User: The target is a hemerythrin-like domain-containing protein from Micromonosporaceae: MAATPQYGVDYLDNIQQLERYAASDTREWRFSSGEEVWRSRLRQSVYALRDAFYAHVATTEGPTGLYRELCEAAPRLERRVGKLRRDSARLASAINLLLIRSEHARPEWVRRWSAELVAEMSRHREMGTELLYQAYVQDLGGET

The starting design is a 72-residue minibinder: MEDNIVFLAFKAFEEKVKEKGYSKSQLKELPKEFARYFASLVEDDDDDDSSNNFFIKMALESIKDLAEQLAK

Here is the predicted structure of the unmutated complex.
């Protein structure tokens, strides 16, 4: 029994870590330089997420990567792959914007957009999982 | 991975806002003027309006936040 491949597991832990910091009550961090500690920890998690996501992009979008293999085997997937590539570019830009602004932006902005980024990256993983399902089902469905 | 054109426009906008002596009312209106500019830099793609909306909204809210901090 072949397992369905999983998409985006290599940055899942990083998403979850950022989600925890985004959900933290800033009142818990207010005392004793707590905001600075919270901001430092959050930014640290965003850097790690960026690195993991860049590695993921290289693995999926590279010249010998997943998307090339899938589109060669099933050219009808090119539209779904195109959506994922455009979405990953926007997510990479969003990660970088979060890094730049998280240094000085109000905590409310940082919390909101960290949470929104987590949600969007989770949606991206769902889109990628659906891509793999479509590729796997169609390969098993008896191509002509 | 190449930098997104909206992100680059945000960086240029951030530098200009910090250098110019904008009034509070000017800072309050700048995000509206730049929203159309940033949106025009993004490819129109019916396939993923939600994803475009997310990053554009994030960038606009970032500009608003920065302008409010500078306007104190």
């Amino acid at each position: 029994m072949a397992a369905t491949p999983q998409y985006g597991v290599d940055y899942l832990d990083n998403i979850q870590q950022l989600e925890r910091y985004a959900a933290s009550d800033t009142r818990e961090w207010r005392f004793s330089s707590g905001e600075e500690v919270w901001r430092s920890r959050l930014r640290q998690s965003v850097y790690a997420l960026r690195d993991a996501f860049y590695a993921h992009v290289a693995t999926t979008e590279g010249p010998t990567g997943l998307y090339r293999e899938l589109c060669e085997a099933a050219p009808r997937l090119e539209r779904r792959v195109g959506k994922l590539r455009r979405d990953s570019a926007r997510l990479a830009s969003a990660i970088n914007l979060l890094l730049i602004r998280s240094e000085h932006a109000r905590p409310e902005w940082v919390r909101r957009w960290s949470a929104e980024l987590v949600a969007e990256m989770s949606r991206h993983r769902e889109m990628g999982t659906e891509l793999l399902y479509q590729a796997y089902v169609q390969d098993l469905g008896g191509e002509t | 991975m190449e930098d997104n054109i909206v992100f680059l426009a945000f960086k240029a906008f951030e530098e200009k806002v910090k250098e110019k002596g904008y009034s509070k009312s000017q800072l309050k209106e700048l995000p509206k003027e730049f929203a159309r500019y940033f949106a025009s830099l993004v490819e129109d793609d019916d396939d993923d309006d939600s994803s475009n909306n997310f990053f554009i909204k994030m960038a606009l809210e970032s500009i608003k936040d920065l302008a409010e901090q500078l306007a104190k």

How does it sit on the target?

Reply: Every structure and binding outcome here is computed, and none is measured. The binder's third helix lies across a helical face of the target. Binder Phe54, Phe55 and Met58 cover a hydrophobic patch formed by target Ala94, Leu97, Leu98, Trp109, Trp113 and Leu117. From the binder's first helix, Phe7 and Phe10 also reach target Leu97.

Charges flank this patch. At one end, an acidic binder loop pairs with target Arg79, Arg86 and Arg90. At the other, binder Asp65 forms salt bridges with target Arg101 and Arg106.

User: If p.Asn52Leu and p.Phe55Leu were made in the binder, would binding suffer?

Reply: No, predicted binding improves greatly. Both sit in the third helix. Leu52 rests against target Arg90 as the asparagine does, perhaps suiting the arginine's hydrocarbon stem better. Leu55 keeps target Ser93 and Ala94 but gives up Leu97, and its smaller bulk may fit more easily. Neither swap can be credited alone. This candidate becomes the parent sequence, the design on which further swaps are made.

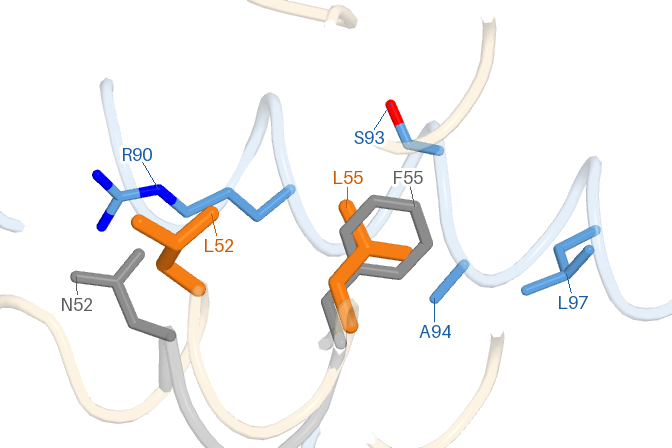
Swaps p.Asn52Leu and p.Phe55Leu, old side chains gray and new ones orange, with target Arg90, Ser93, Ala94 and Leu97 in blue. Only one of the repeated predictions is pictured each time, with dashes for its possible hydrogen bonds; some don't hold up in repeat predictions, and the text doesn't count them.

User: Briefly: p.Asp3Gly and binding?

Reply: No appreciable effect is predicted. This loop aspartate only grazes target Ala89, and glycine makes no lasting contact, so there seems little to lose. The parent sequence stays.

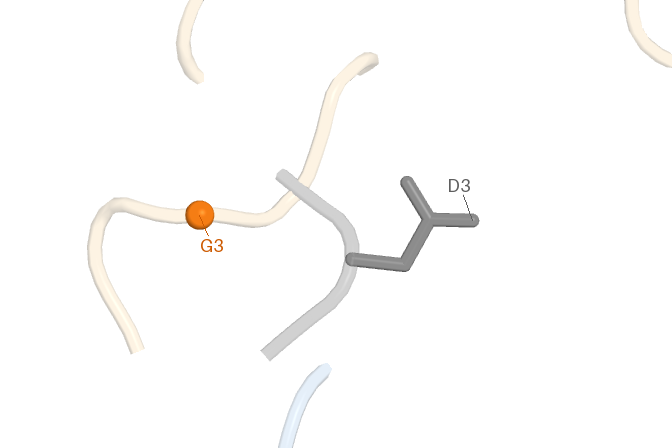
Swap p.Asp3Gly, with the old binder overlaid on the new pose and no target residue near enough to draw.

User: Is the candidate with p.Ser51Arg and p.Asp65Val worth pursuing for binding?

Reply: No, it is predicted to bind far worse, and it has no reliable placement on the target. In the parent sequence, Ser51 hydrogen-bonds to target Asp87 and Arg90, while binder Asp65 pairs with target Arg101 and Arg106. Arginine would bring bulk and positive charge beside target Arg90, and valine cannot form salt bridges. Either could be responsible.

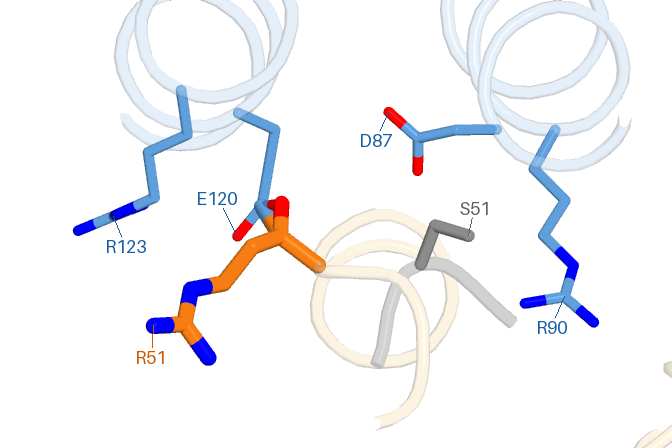
Swap p.Ser51Arg with target Asp87, Arg90, Glu120 and Arg123.

User: Are p.Asn4Phe and p.Glu61Met harmful or helpful to the complex?

Reply: Harmful, by prediction. Binder Asn4, in the opening loop, brushes target Ser93, whereas phenylalanine finds no steady partner. Binder Met61 keeps the glutamate's backbone hydrogen bond to target Trp109 and its packing against Trp113. Binder Lys11 loses target Ile100, but these small changes don't clearly explain the decline.

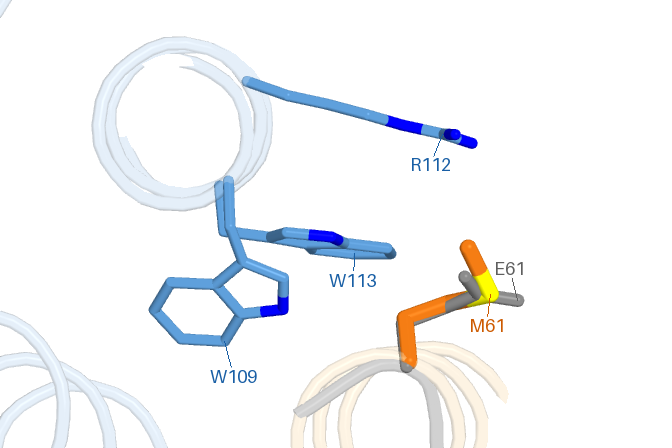
Swap p.Glu61Met with target Trp109, Arg112 and Trp113.

User: If p.Ser62Asp were made, would binding suffer?

Reply: Yes, predicted binding suffers badly, and the binder's placement becomes uncertain. Ser62, in the third helix, nestles against target Arg101 and Trp109. An acid near arginine looks attractive, but this spot may be too enclosed for a larger, charged group that must shed water.

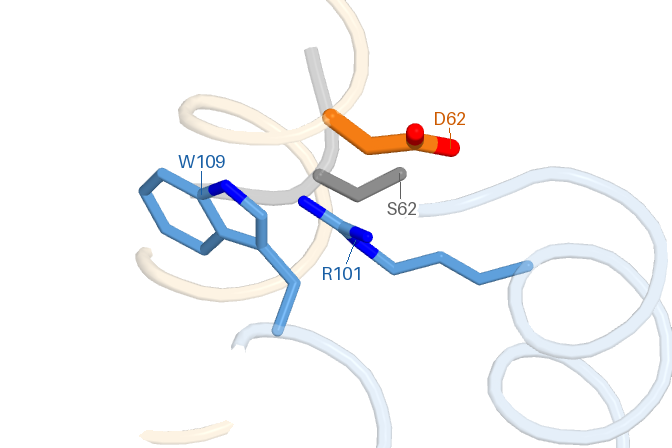
Swap p.Ser62Asp with target Arg101 and Trp109.

User: Briefly: p.Ala59Glu plus p.Leu66Glu, and binding?

Reply: They severely impair modelled binding. Binder Glu59 presses on target Leu97, which alanine only skims, and binder Glu66 loses the leucine's contact with target Arg101. The binder shifts, with its Phe7 leaving target Asn96 and Ile100 and its Phe10 leaving target Leu97. New hydrogen bonds to target Glu120 apparently cannot offset putting charges where nonpolar side chains fit.

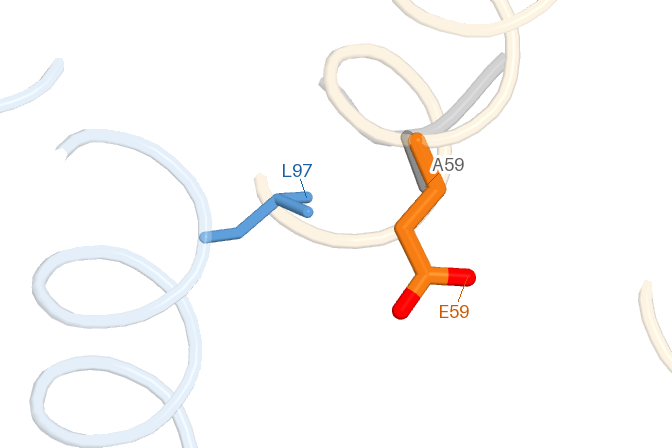
Swap p.Ala59Glu with target Leu97.

User: Is the candidate with p.Leu52Met and p.Leu66Met worth pursuing?

Reply: Not for binding, which is predicted to be about unchanged. The methionines lie against target Arg90 and Arg101 respectively, as the leucines do, suggesting that both sites accept similar nonpolar chains. The parent sequence keeps its leucines.

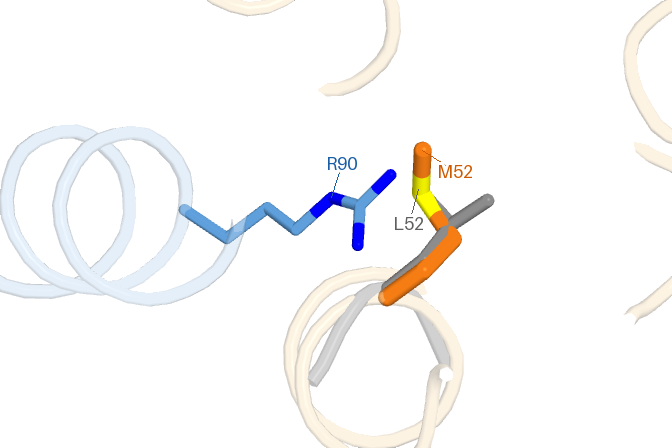
Swap p.Leu52Met with target Arg90.

User: Are p.Asp48Asn and p.Leu55Tyr harmful or helpful?

Reply: Very harmful to predicted binding. In the binder's loop, Asn48 loses the aspartate's contacts with target Lys83 and Arg90. Binder Tyr55 touches target Leu97 as well as Ser93 and Ala94, but binder Lys11 loses target Ile100, and binder Asp65 loses its hydrogen bond to the backbone of target Arg106. The ring may crowd the interface, though the lost loop charge could matter too.

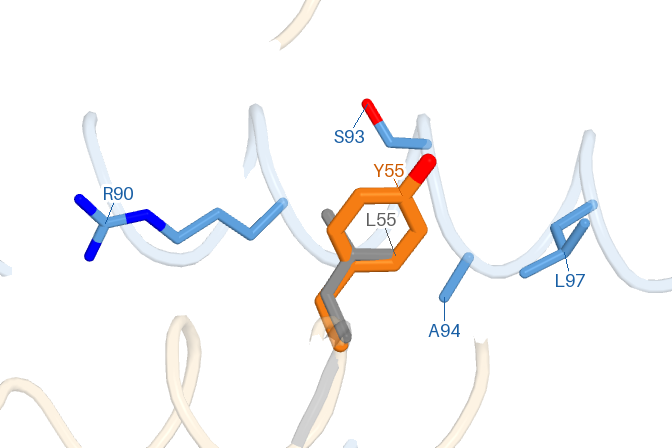
Swap p.Leu55Tyr with target Arg90, Ser93, Ala94 and Leu97.

User: If p.Met58Glu and p.Glu61Arg were made, would binding suffer?

Reply: Yes, predicted binding falls sharply, with no dependable arrangement of the complex. Binder Met58 sits among target Ala94, Leu97, Leu98, Trp109 and Trp113, where burying a charge is probably costly. Binder Glu61 lies against target Trp113, and an arginine there might be repelled by target Arg112. Their effects can't be separated.

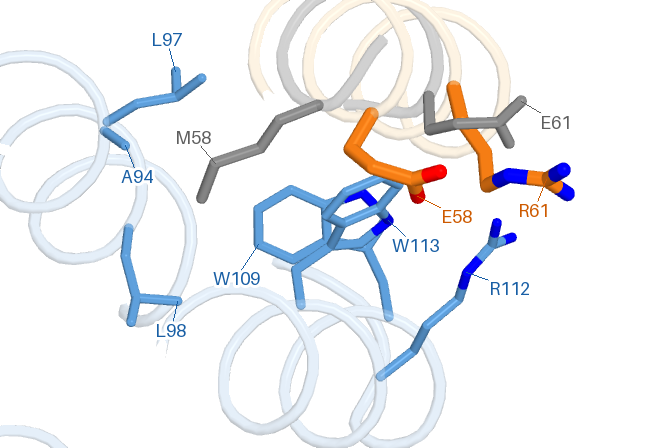
Swaps p.Met58Glu and p.Glu61Arg, overlaid on the earlier design's pose, with target Ala94, Leu97, Leu98, Trp109, Arg112 and Trp113.

User: Briefly: p.Phe7Leu plus p.Asp49Ser, and binding?

Reply: They improve predicted binding. In the first helix, Leu7 keeps target Leu97 and trades Asn96 and Ile100 for Ser93. Binder Ser49 lightly touches target Arg90, where the loop aspartate has no steady contact. Binder Met1 also settles against target Tyr54, Val57 and Ala92. The smaller leucine may let that end of the binder seat better, though either swap could contribute. This candidate becomes the parent sequence.

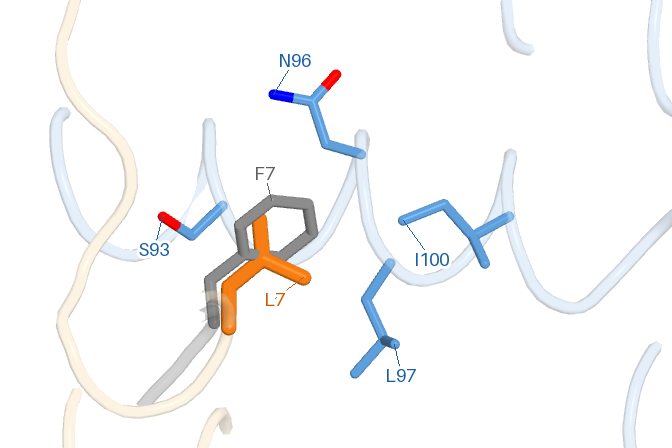
Swap p.Phe7Leu with target Ser93, Asn96, Leu97 and Ile100.

User: Is the p.Leu66Ile candidate worth pursuing?

Reply: Yes, it is predicted to bind better. Late in the third helix, isoleucine rests on target Arg101 just as leucine does. Binder Glu61 gains a hydrogen bond to target Trp113 and loses its backbone bond to Trp109. Binder Ser62 also leaves target Trp109, and binder Glu14 loses its salt bridge to target Arg101. These contacts don't readily explain the gain. The swap joins the parent sequence.

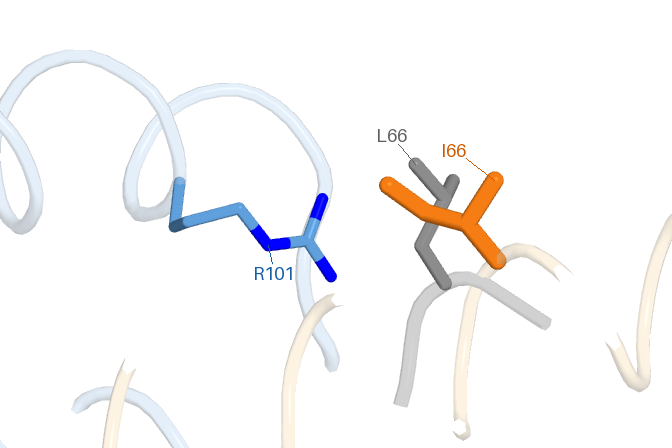
Swap p.Leu66Ile with target Arg101.

User: Are p.Phe10Asp and p.Asp65Glu harmful or helpful?

Reply: Strongly harmful, by prediction. Binder Asp10 still touches target Leu97 and replaces the ring's packing on Arg101 with a salt bridge. Binder Glu65 keeps the bridge to target Arg106 but loses the one to Arg101, and binder Met1 slips off target Val57 and Ala92. The new ion pair seems a poor exchange for what is lost.

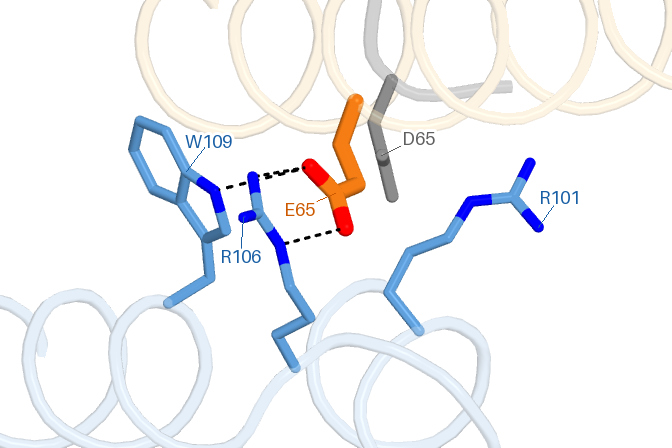
Swap p.Asp65Glu with target Arg101, Arg106 and Trp109.

User: If p.Ser50Ala were made, would binding suffer?

Reply: No, it is expected to hold steady. Ser50, at the start of the third helix, hydrogen-bonds to target Glu120 and leans on Arg123, while alanine only grazes both. Binder Ser51 picks up a hydrogen bond to target Glu120, which may compensate. The parent sequence keeps serine.

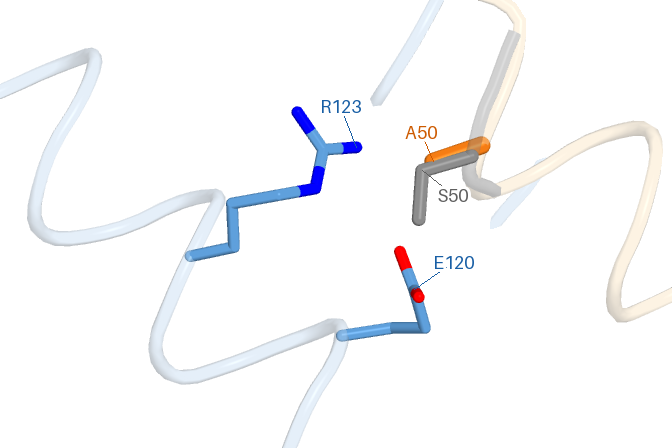
Swap p.Ser50Ala with target Glu120 and Arg123.

User: Briefly: p.Asp47Ser plus p.Leu55Gly, and binding?

Reply: They impair predicted binding. Binder loop position 47 is marginal either way, brushing target Lys83 before and Arg123 after. Binder Leu55 covers target Ser93, Ala94 and Leu97 in the current parent sequence, whereas glycine scarcely reaches Leu97. Lost packing and glycine's poor helix propensity are plausible causes, though the swap isn't isolated.

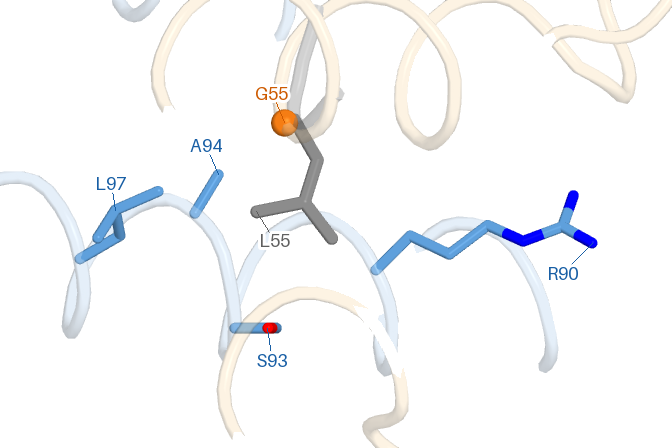
Swap p.Leu55Gly with target Arg90, Ser93, Ala94 and Leu97.

User: Is the candidate with p.Phe54His and p.Ser62Leu worth pursuing?

Reply: No, its computed binding is far worse, and it cannot be placed with confidence. Binder Phe54 spans target Ala94, Trp113, Glu116, Leu117 and Glu120, and histidine is a more polar occupant for that site. Leucine removes the hydroxyl with which binder Ser62 can hydrogen-bond to target Arg101, and may be too large there. Either swap could do the damage.

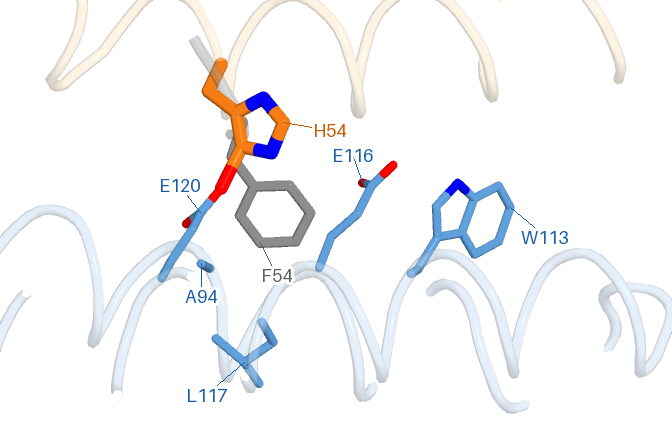
Swap p.Phe54His with target Ala94, Trp113, Glu116, Leu117 and Glu120.

User: Is p.Leu52Met alone harmful or helpful?

Reply: Neither; the prediction is roughly neutral. Methionine takes over leucine's packing against target Arg90, consistent with the earlier candidate containing this swap. Leucine stays in the parent sequence.

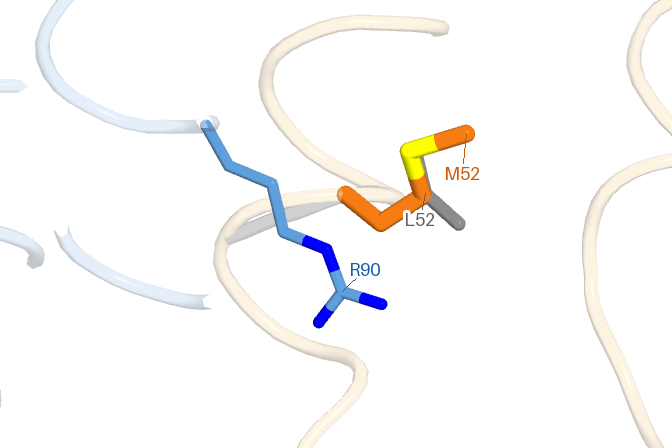
Swap p.Leu52Met beside target Arg90.

User: If p.Asp3Pro and p.Lys57Arg were made, would binding suffer?

Reply: No, modelled binding stays about level. Binder position 3 remains on the fringe, just touching target Ser93. In the third helix, Arg57 preserves lysine's salt bridge to target Glu116, although it comes near the like-charged target Arg112. Neither swap is carried forward.

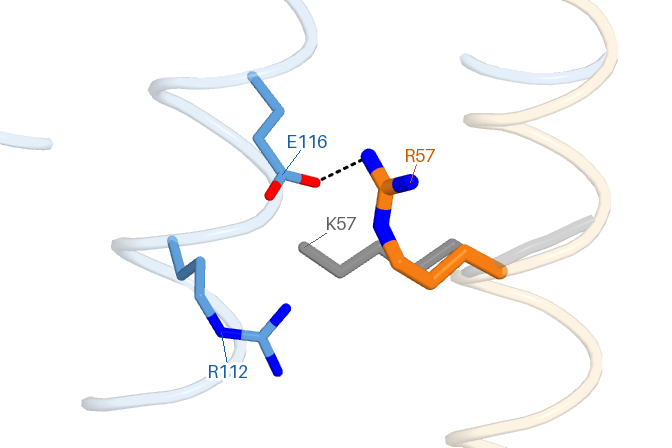
Swap p.Lys57Arg with target Arg112 and Glu116.

User: Briefly: p.Phe54Met plus p.Glu61Tyr, and binding?

Reply: Little effect is predicted. Binder Met54 keeps target Glu116, Leu117 and Glu120 but loses Ala94 and Trp113. Binder Tyr61 gives up the salt bridge to target Arg112, still lies against Trp109 and Trp113, and moves its hydrogen bond from Trp113 to Trp109. Both swaps may be tolerated, or one may offset the other. The parent sequence stays.

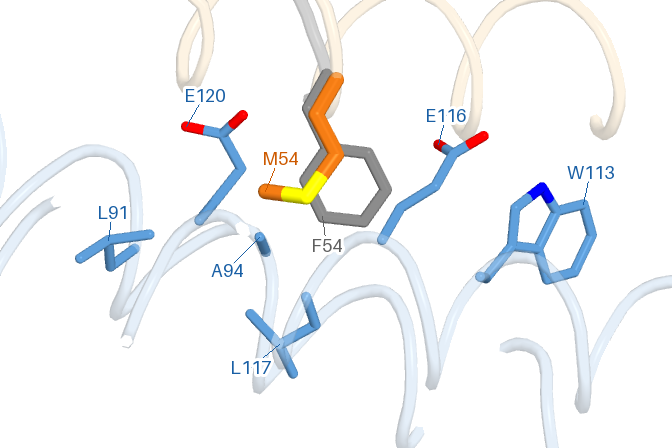
Swap p.Phe54Met with target Leu91, Ala94, Trp113, Glu116, Leu117 and Glu120.

User: Is the candidate with p.Phe10Val and p.Phe54Leu worth pursuing?

Reply: No, it is predicted to bind worse. Binder Val10 keeps target Leu97 but no longer reaches Arg101, and binder Leu54 loses target Ala94 and Trp113. Binder Ser62 also loses its hydrogen bond to target Arg101. Since Met54 sheds the same contacts as Leu54 in a neutral candidate, position 10 is suspect, but the different accompanying swaps leave that open.

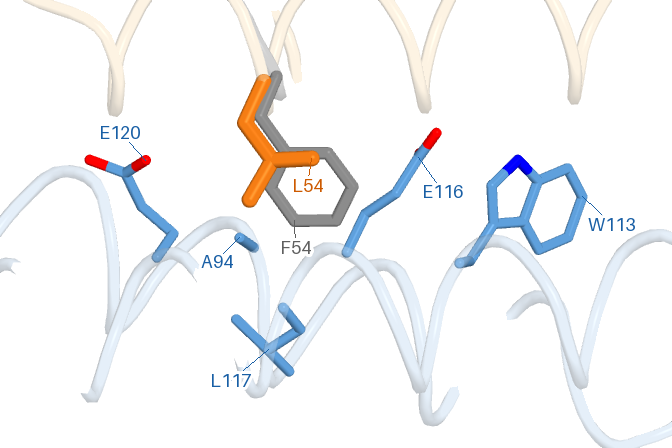
Swap p.Phe54Leu with target Ala94, Trp113, Glu116, Leu117 and Glu120.

User: Which design comes out best?

Reply: The one carrying p.Phe7Leu, p.Asp49Ser, p.Asn52Leu, p.Phe55Leu and p.Leu66Ile. It is predicted to bind far better than the start, with a confidently modelled interface. Its sequence is: MEDNIVLLAFKAFEEKVKEKGYSKSQLKELPKEFARYFASLVEDDDDDSSSLNFLIKMALESIKDIAEQLAK

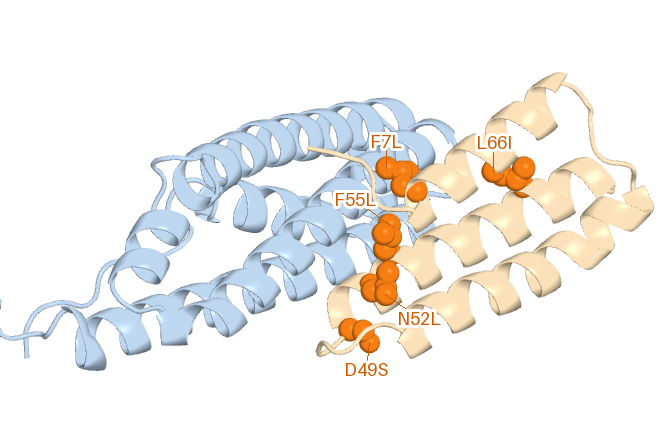
The whole final complex, target pale blue and binder pale orange, with side chains that differ from the start as orange spheres.

User: What does this target want from a binder?

Reply: The predictions favor a well-fitted nonpolar center over target Ala94, Leu97, Leu98, Trp113 and Leu117. Binder Phe54, Leu55 and Met58 supply it, with Leu7 and Phe10 alongside. Bigger is not always better: candidates bringing leucine to binder positions 7 and 55 improve on those with phenylalanine, while those with tyrosine or glycine at 55 decline.

Around the center, the predictions favor nonpolar chains against the target's arginines, with binder leucine or methionine at 52 for target Arg90, and isoleucine at 66 for target Arg101. They also favor keeping small serines at binder positions 51 and 62, a positive charge at 57 facing target Glu116, and aspartate at 65 for target Arg101 and Arg106. Binder positions 3 and 50 appear tolerant.

Many of these preferences come from paired swaps and remain inferences. The clearest thing to avoid is aspartate at binder position 62. The predictions also caution against acids at 10, 58, 59 and 66, bulk at 51 and 62, and histidine at 54. Even on this arginine-rich face, adding negative charge appears to be no substitute for a close fit.